# A minibinder for an Acidiplasma DNA glycosylase, side chain by side chain

Our target was the pyrimidine dimer DNA glycosylase of Acidiplasma, or possibly one domain of it. The site was mostly helical, with a few loop residues, and mixed hydrophobic side chains with polar and charged ones.

Here is the target sequence: MRMWMVNPKYMCSSHLLGEHNEIHMAVGYLREGNHLGRYASEKLIQVNTMLSRHNQLVEEMLSRGYKHNSPLIFDPTEIAGHLFEWELSVVIDPKYSLNILMGRCSGCRERYLQNIGRMDLREKWEYAIHKQPNINNSSEKPKRYQVENAMQLLDDIL

And here is the starting minibinder, 88 residues long: SKRERALKKFAKLLRSYGLPEGYVEAGVKILQKVLDKKRGEKIEEIIKLAKYVFEYFLVLVIKYGVKISEEDFKKFLDDLEEILKELE

Structure prediction before any mutation:
Amino acid sequence: MRMWMVNPKYMCSSHLLGEHNEIHMAVGYLREGNHLGRYASEKLIQVNTMLSRHNQLVEEMLSRGYKHNSPLIFDPTEIAGHLFEWELSVVIDPKYSLNILMGRCSGCRERYLQNIGRMDLREKWEYAIHKQPNINNSSEKPKRYQVENAMQLLDDIL
Amino acid sequence: SKRERALKKFAKLLRSYGLPEGYVEAGVKILQKVLDKKRGEKIEEIIKLAKYVFEYFLVLVIKYGVKISEEDFKKFLDDLEEILKELE
Repeated sequence: MRMWMVNPKYMCSSHLLGEHNEIHMAVGYLREGNHLGRYASEKLIQVNTMLSRHNQLVEEMLSRGYKHNSPLIFDPTEIAGHLFEWELSVVIDPKYSLNILMGRCSGCRERYLQNIGRMDLREKWEYAIHKQPNINNSSEKPKRYQVENAMQLLDDIL
Repeated sequence: SKRERALKKFAKLLRSYGLPEGYVEAGVKILQKVLDKKRGEKIEEIIKLAKYVFEYFLVLVIKYGVKISEEDFKKFLDDLEEILKELE
């Protein structure tokens, strides 16, 4: 069970539909009174956004012409009431998730590049500056991971 | 050589827009690959591919925290084109 938290427009059909189904499985798992365990410690499930994420995924599924007949309905206290604070505090980094998808899935890579390529320069810049989870001093020096990600993605274009 | 001079100018260009050295090195390597891929082609095709690639490159560096204004985003591409015209 894993939430990517990547903009659904960039996800191939397999990952889009997969994350949608895995959110349904996660809700069922938590409804049974289970703890997340490694799903929380490995930052795979972000409980506080499961509903909003599901609805994001559904919106993209519908825009692609897929049908959606499985609404997500649950009582938040039923899901969160038994969880430890550290399980509830998990935040998934969409940039990290995007990098994993770009590295291992050619379908997600293709969609990402197509979506960026359709933007004009102003749109590309507006997309680029759109806020990510805030981290102090992160903008001043590249991390090796970020440089390698940029090189890998550009190698696929070249 | 013209190629070597263009790459040095490009590194200076990247630094002038505030890119850290890690991104400067990555950008120079990417331009080398563009030039290799388009070896022997018309300058217009080199510029077209370079601008396409570096539009994407700038999106990535901004996403990872480099602050570049909209005005500088557009100006960078014009400056890149001017550097590449020197290969002609």

Nobody measured binding: every structure and outcome here was computed. Each candidate was compared with the baseline, the best design up to that point. The starting design could not be placed reliably on the target, so we began without contacts to reason from.

## Lysine in place of Glu55

Swapping in lysine for Glu55, in the binder's third helix, left a weaker predicted binder. The mutation reversed a charge, but neither version had a dependable pose to tell us what that charge faced. Glutamate stayed.

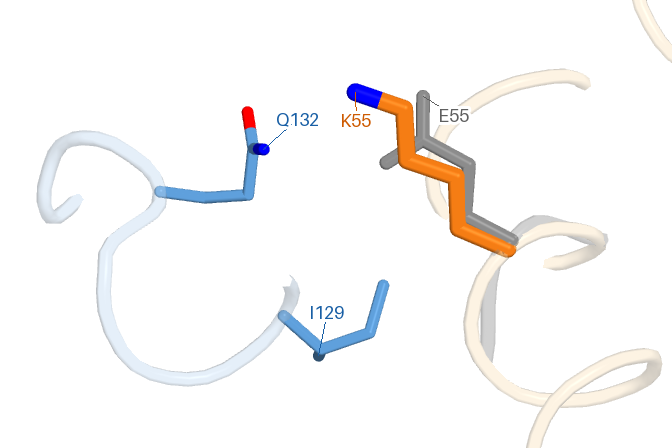
Lysine (orange) in place of Glu55 (gray), with target Ile129 and Gln132 (blue) and the old binder laid onto the new pose. The close-ups each come from a single predicted structure, whose polar contacts are dashed; the discussion ignores those that don't recur across predictions.

## Phenylalanine in place of Tyr52

With phenylalanine in place of Tyr52, the target was predicted to be engaged worse than by the baseline. This third-helix position kept its ring and lost only a hydroxyl. The uncertain poses offered no explanation, and tyrosine was retained.

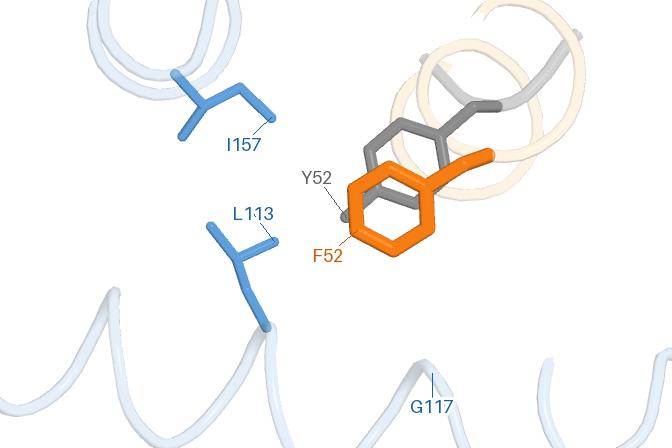
Phenylalanine in place of Tyr52, with target Leu113, Gly117 and Ile157.

## Lysine in place of Tyr64

For the candidate with lysine in place of Tyr64, computed affinity fell. An aromatic ring in the third helix had become a flexible, positively charged chain, and the binder still had no settled position. The mutation was dropped.

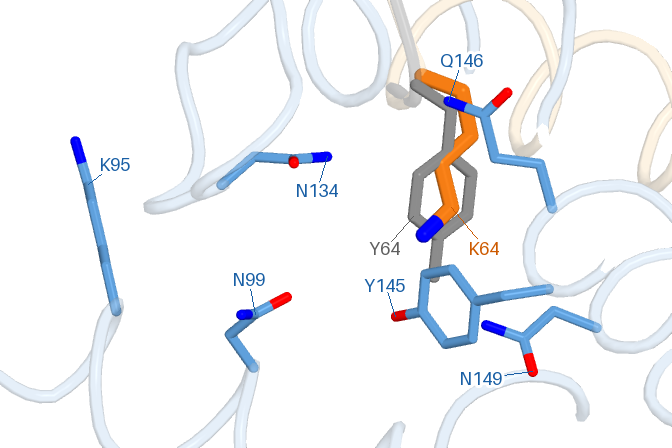
Lysine in place of Tyr64, with target residues including Lys95, Asn99 and Gln146.

## Glutamine in place of Leu60

Glutamine in place of Leu60 seemed to diminish predicted affinity, so leucine stayed. Putting a polar amide on the third helix may have cost useful hydrophobic surface, though no reliable contacts confirmed that.

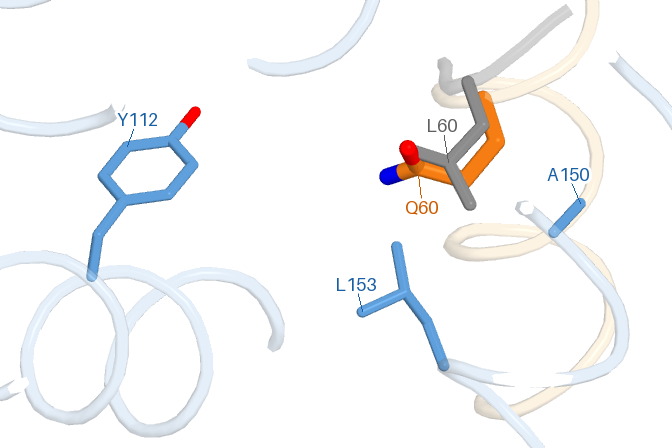
Glutamine in place of Leu60, with target Tyr112, Ala150 and Leu153.

## Glycine in place of Glu70

Glycine in place of Glu70, in the binder's fourth helix, gave a predicted loss of affinity and was set aside. Glycine tends to loosen helices, but with neither pose established, the cause remained open.

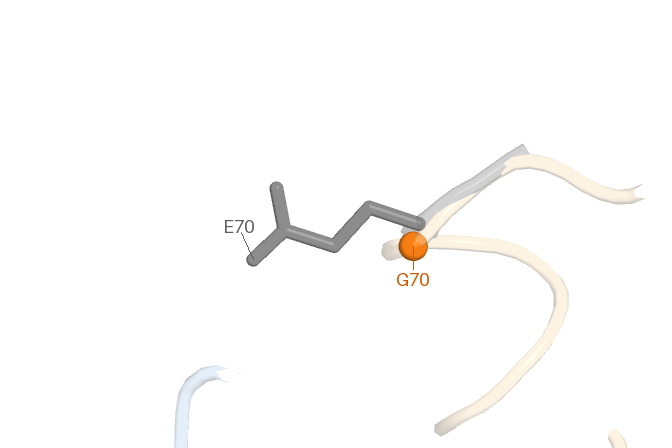
Glycine in place of Glu70, with the old binder laid onto the new pose and no target residue near enough to draw.

## Valine in place of Glu70

Next came valine in place of Glu70, and modelled affinity worsened. Valine and glycine both remove a negative charge and suit helices less well than glutamate. Either feature might have mattered, though I had no trustworthy contacts to check. The baseline stood.

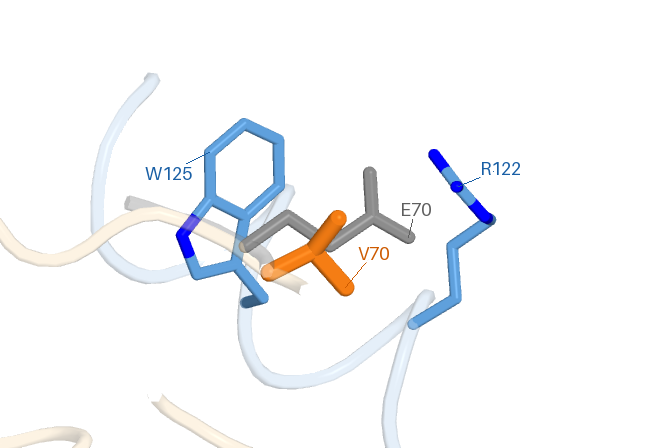
Valine in place of Glu70, with target Arg122 and Trp125.

## Arginine in place of Tyr64, valine in place of Phe73

Swapping in arginine for Tyr64 and valine for Phe73 left a binder expected to be weaker. The third and fourth helices each lost an aromatic ring, and this unplaced candidate could not separate the two effects. Neither mutation was kept.

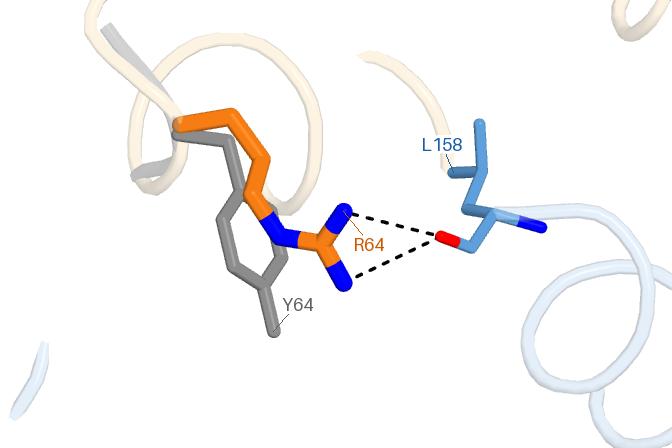
Arginine in place of Tyr64, with target Leu158 and the old binder laid onto the new pose.

## Arginine in place of Tyr64, alone

With only arginine in place of Tyr64, predicted engagement was worse than the baseline's. The pose was again unresolved, but together with the lysine result, this suggested that a long cationic chain was a poor substitute for the ring. Tyrosine stayed.

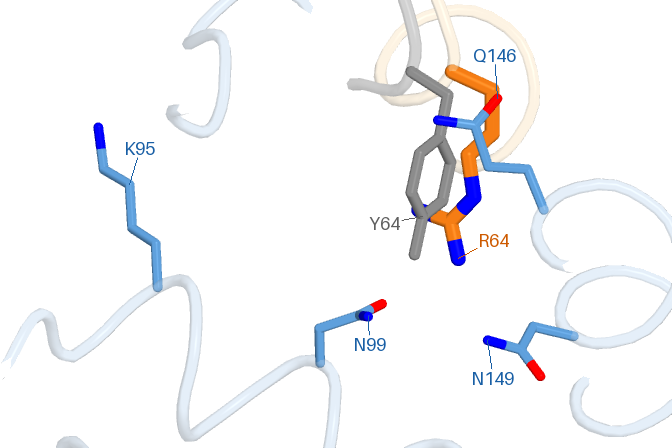
Arginine in place of Tyr64, with target Lys95, Asn99, Gln146 and Asn149.

## Serine in place of Tyr64, alanine in place of Lys74

For the candidate with serine in place of Tyr64 and alanine in place of Lys74, predicted affinity fell. Side chains on the third and fourth helices shrank together, and no dependable contacts pointed to either one. Both mutations were discarded.

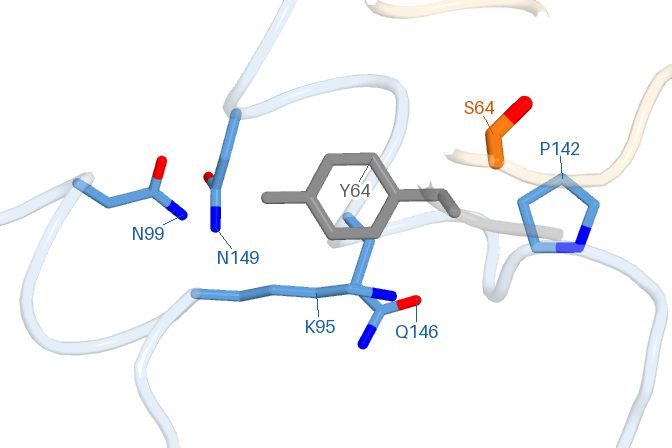
Serine in place of Tyr64, with target residues including Lys95, Asn99 and Gln146.

## Histidine in place of Lys33

Histidine in place of Lys33, in the binder's second helix, appeared to reduce computed affinity. Histidine has less reach and is mostly uncharged at neutral pH, but the poses were too doubtful to show whether that mattered. The starting design remained the baseline.

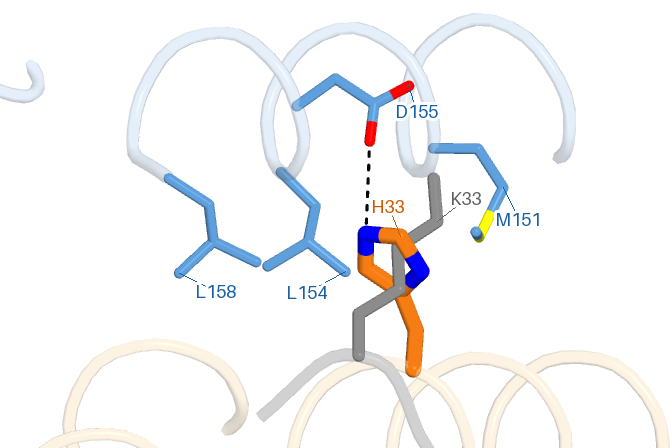
Histidine in place of Lys33, with target Met151, Leu154, Asp155 and Leu158.

## Arginine in place of Phe73

Arginine in place of Phe73 brought a predicted affinity loss and was not kept. Trading a hydrophobic ring for a charge could have disturbed the fourth helix's packing, although there was no credible complex to inspect.

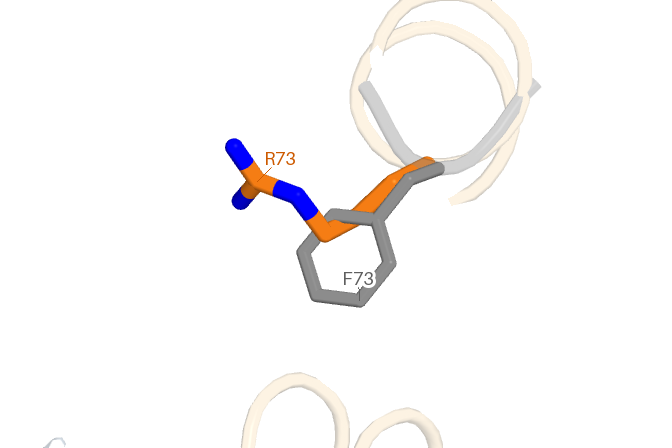
Arginine in place of Phe73, with the old binder laid onto the new pose and no target residue within drawing range.

## Tryptophan in place of Tyr23

Then came tryptophan in place of Tyr23, and predicted affinity improved greatly. Where the tyrosine version had no clear placement, we could now see an interface. From the binder's second helix, Trp23 rested against target Pro142, Gln146, Val147 and Ala150.

My reading was that the larger indole ring covered this mostly nonpolar patch, where a loop meets a helix, well enough to anchor the binder. This candidate became the baseline.

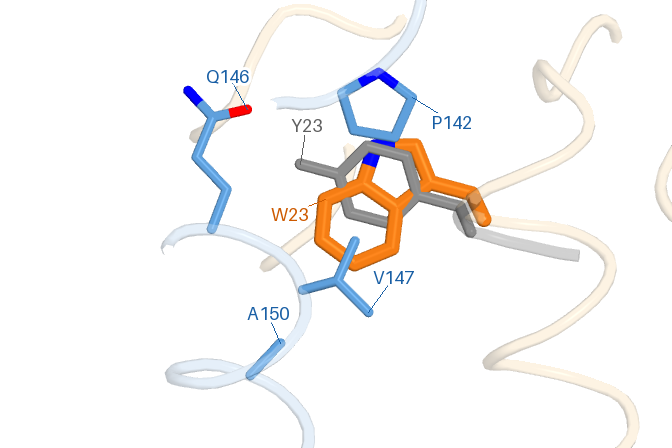
Tryptophan in place of Tyr23, with target Pro142, Gln146, Val147 and Ala150.

## Valine in place of Leu60

Swapping in valine for Leu60 left a far weaker predicted binder. In the baseline, this third-helix leucine nestled against target Ala150, Leu153 and Leu154; with valine, the whole pose became uncertain.

Valine is hydrophobic but shorter and less comfortable in a helix, while the glutamine tried earlier had length but was polar. The position probably needed both reach and nonpolar character. Leucine was retained.

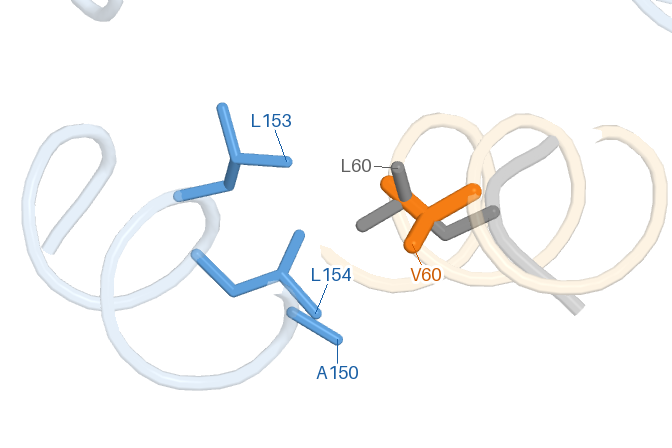
Valine in place of Leu60, with target Ala150, Leu153 and Leu154.

## Phenylalanine in place of Tyr56, serine in place of Lys63

With phenylalanine in place of Tyr56 and serine in place of Lys63, both in the third helix, the target was predicted to be engaged better. Tyr56 had hydrogen-bonded to the backbone of target Leu113 and Gly117 while lying against Leu113, Ile116 and Ile157. Phe56 gave up those bonds, kept the packing and extended it to Gly117.

Binder Lys63 had hydrogen-bonded to the backbone of target Tyr127 and leaned on Tyr127 and Ala128. Ser63 only grazed target Lys95, Ala128, Lys131, Gln132 and Pro133. Meanwhile, binder Ile62 and Val66 gained backbone hydrogen bonds to target Gln132.

Perhaps the plain ring suited its hydrophobic neighbours, or perhaps the small serine let the nearby backbone approach. Neither mutation was tried alone, and both were carried forward.

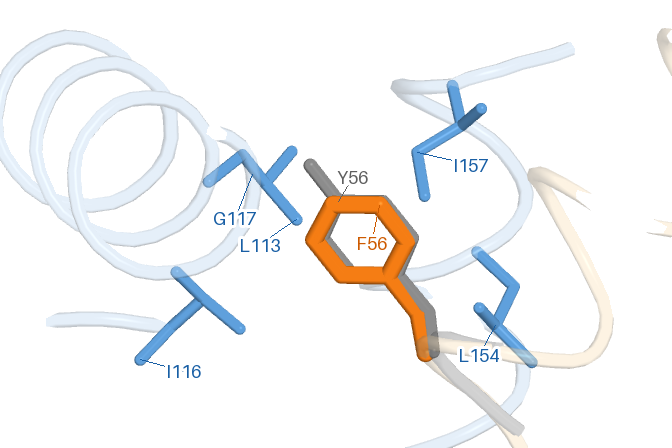
Phenylalanine in place of Tyr56, with target Leu113, Ile116, Gly117, Leu154 and Ile157.

## Isoleucine in place of Phe73, methionine in place of Leu77

For the candidate with isoleucine in place of Phe73 and methionine in place of Leu77, computed affinity fell sharply. On the binder's fourth helix, Phe73 had pressed against target Leu121 and Trp125, and Leu77 against Leu121. Afterwards no reliable pose remained.

Both replacements were hydrophobic, which suggested that shape mattered here too, though I could not blame either one individually. The baseline was unchanged.

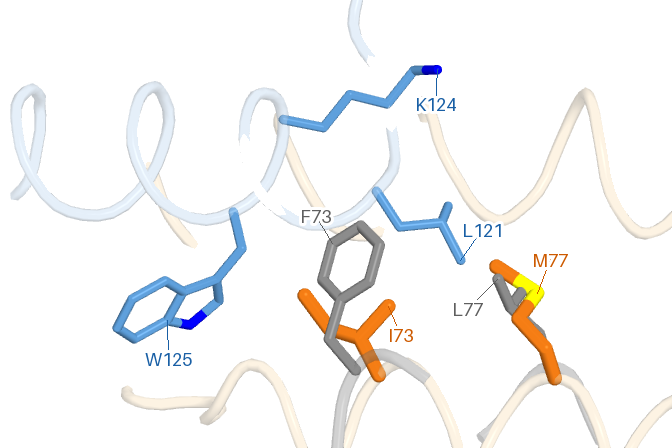
Isoleucine in place of Phe73 and methionine in place of Leu77, laid onto the earlier design's pose, with target Leu121, Lys124 and Trp125.

## Phenylalanine in place of Tyr64

Phenylalanine in place of Tyr64 seemed to enhance predicted affinity. The tyrosine had hydrogen-bonded to target Asn99 and touched Gln146. Phenylalanine lost that bond but lay against Tyr96, Asn99 and Gln146.

Contacts shifted elsewhere too. Binder Ala26 and Lys29 now met target Met151, and binder Val53 met target Ile157. Binder Trp23 lost touch with target Gln146, as did binder Lys74 with target Leu121.

Recall that lysine, arginine and, in a pair, serine had all fared worse here in the starting design. I inferred that the ring was the useful part, and that removing its hydroxyl let the binder settle differently. This became the baseline.

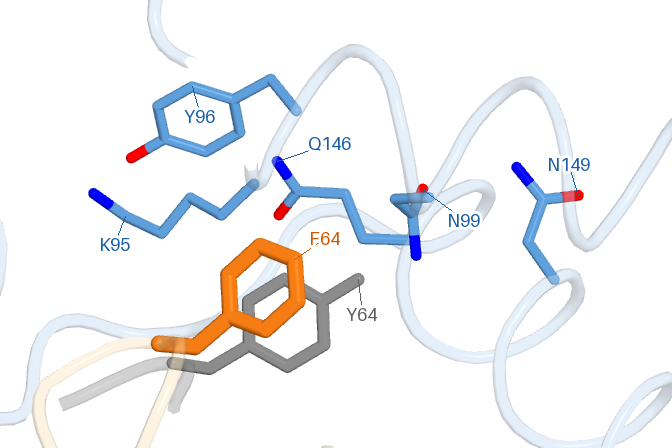
Phenylalanine in place of Tyr64, with target residues including Tyr96, Asn99 and Gln146.

## Leucine in place of Lys29

Leucine in place of Lys29 produced a large predicted loss of affinity. The second-helix lysine had lain against target Met151, whereas the leucine candidate could not be placed with confidence.

You might have expected leucine to suit a methionine neighbour, and that contact did not explain the result. Lysine's flexibility or charge may have mattered. Lysine stayed.

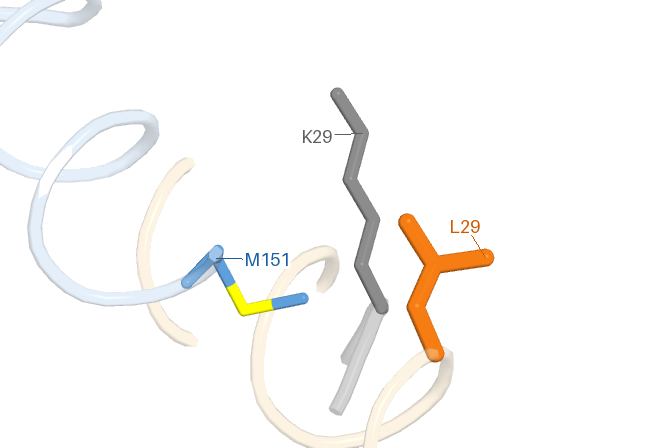
Leucine in place of Lys29, with target Met151.

## Trp23, Phe56, Ser63 and Phe64 together

The best design overall carried tryptophan in place of Tyr23, serine in place of Lys63, and phenylalanine in place of both Tyr56 and Tyr64. Its interface was modelled with confidence, and it was predicted to bind far better than the start.

Here is its sequence: SKRERALKKFAKLLRSYGLPEGWVEAGVKILQKVLDKKRGEKIEEIIKLAKYVFEFFLVLVISFGVKISEEDFKKFLDDLEEILKELE

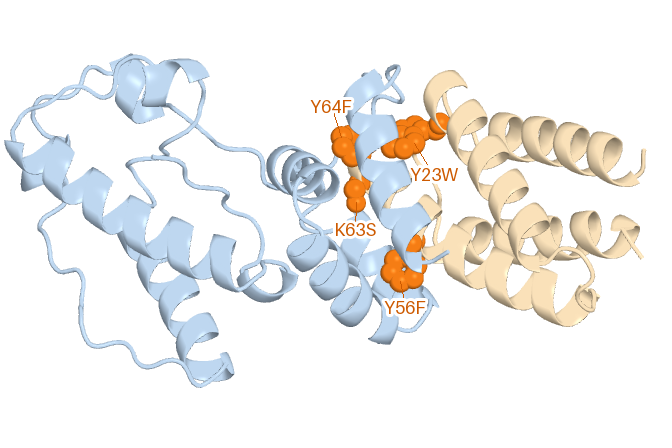
The whole final complex, with the target pale blue, the binder pale orange and the side chains that differ from the start as orange spheres.

So what did this target want? The predictions favored a broad hydrophobic face with well-fitted rings. The clearest case was tryptophan at binder position 23, against target Pro142, Val147 and Ala150. They also favored phenylalanine at 64, beside target Tyr96, and leucine at 60, against target Ala150, Leu153 and Leu154. Two preferences emerged as pairs: binder Phe56, by target Leu113 and Ile116, with a small serine at 63; and binder Phe73 with Leu77, over the target's Leu121 and Trp125 patch.

Around that face, the predictions favored keeping the charged residues at 29, 33, 55 and 70. In the final model, binder Lys33 and Glu55 formed salt bridges with target Asp155 and Lys124 respectively. Binder Glu70 lay against target Arg122 and Trp125, and binder Lys29 against target Met151.

The changes to avoid were cationic chains at 64 or 73, a shorter or polar side chain at 60, and leucine at 29. Nor was removing a hydroxyl a general recipe: it helped predicted binding at 64 but, in the starting design, hurt at 52, where the retained tyrosine ended up against target Ile157.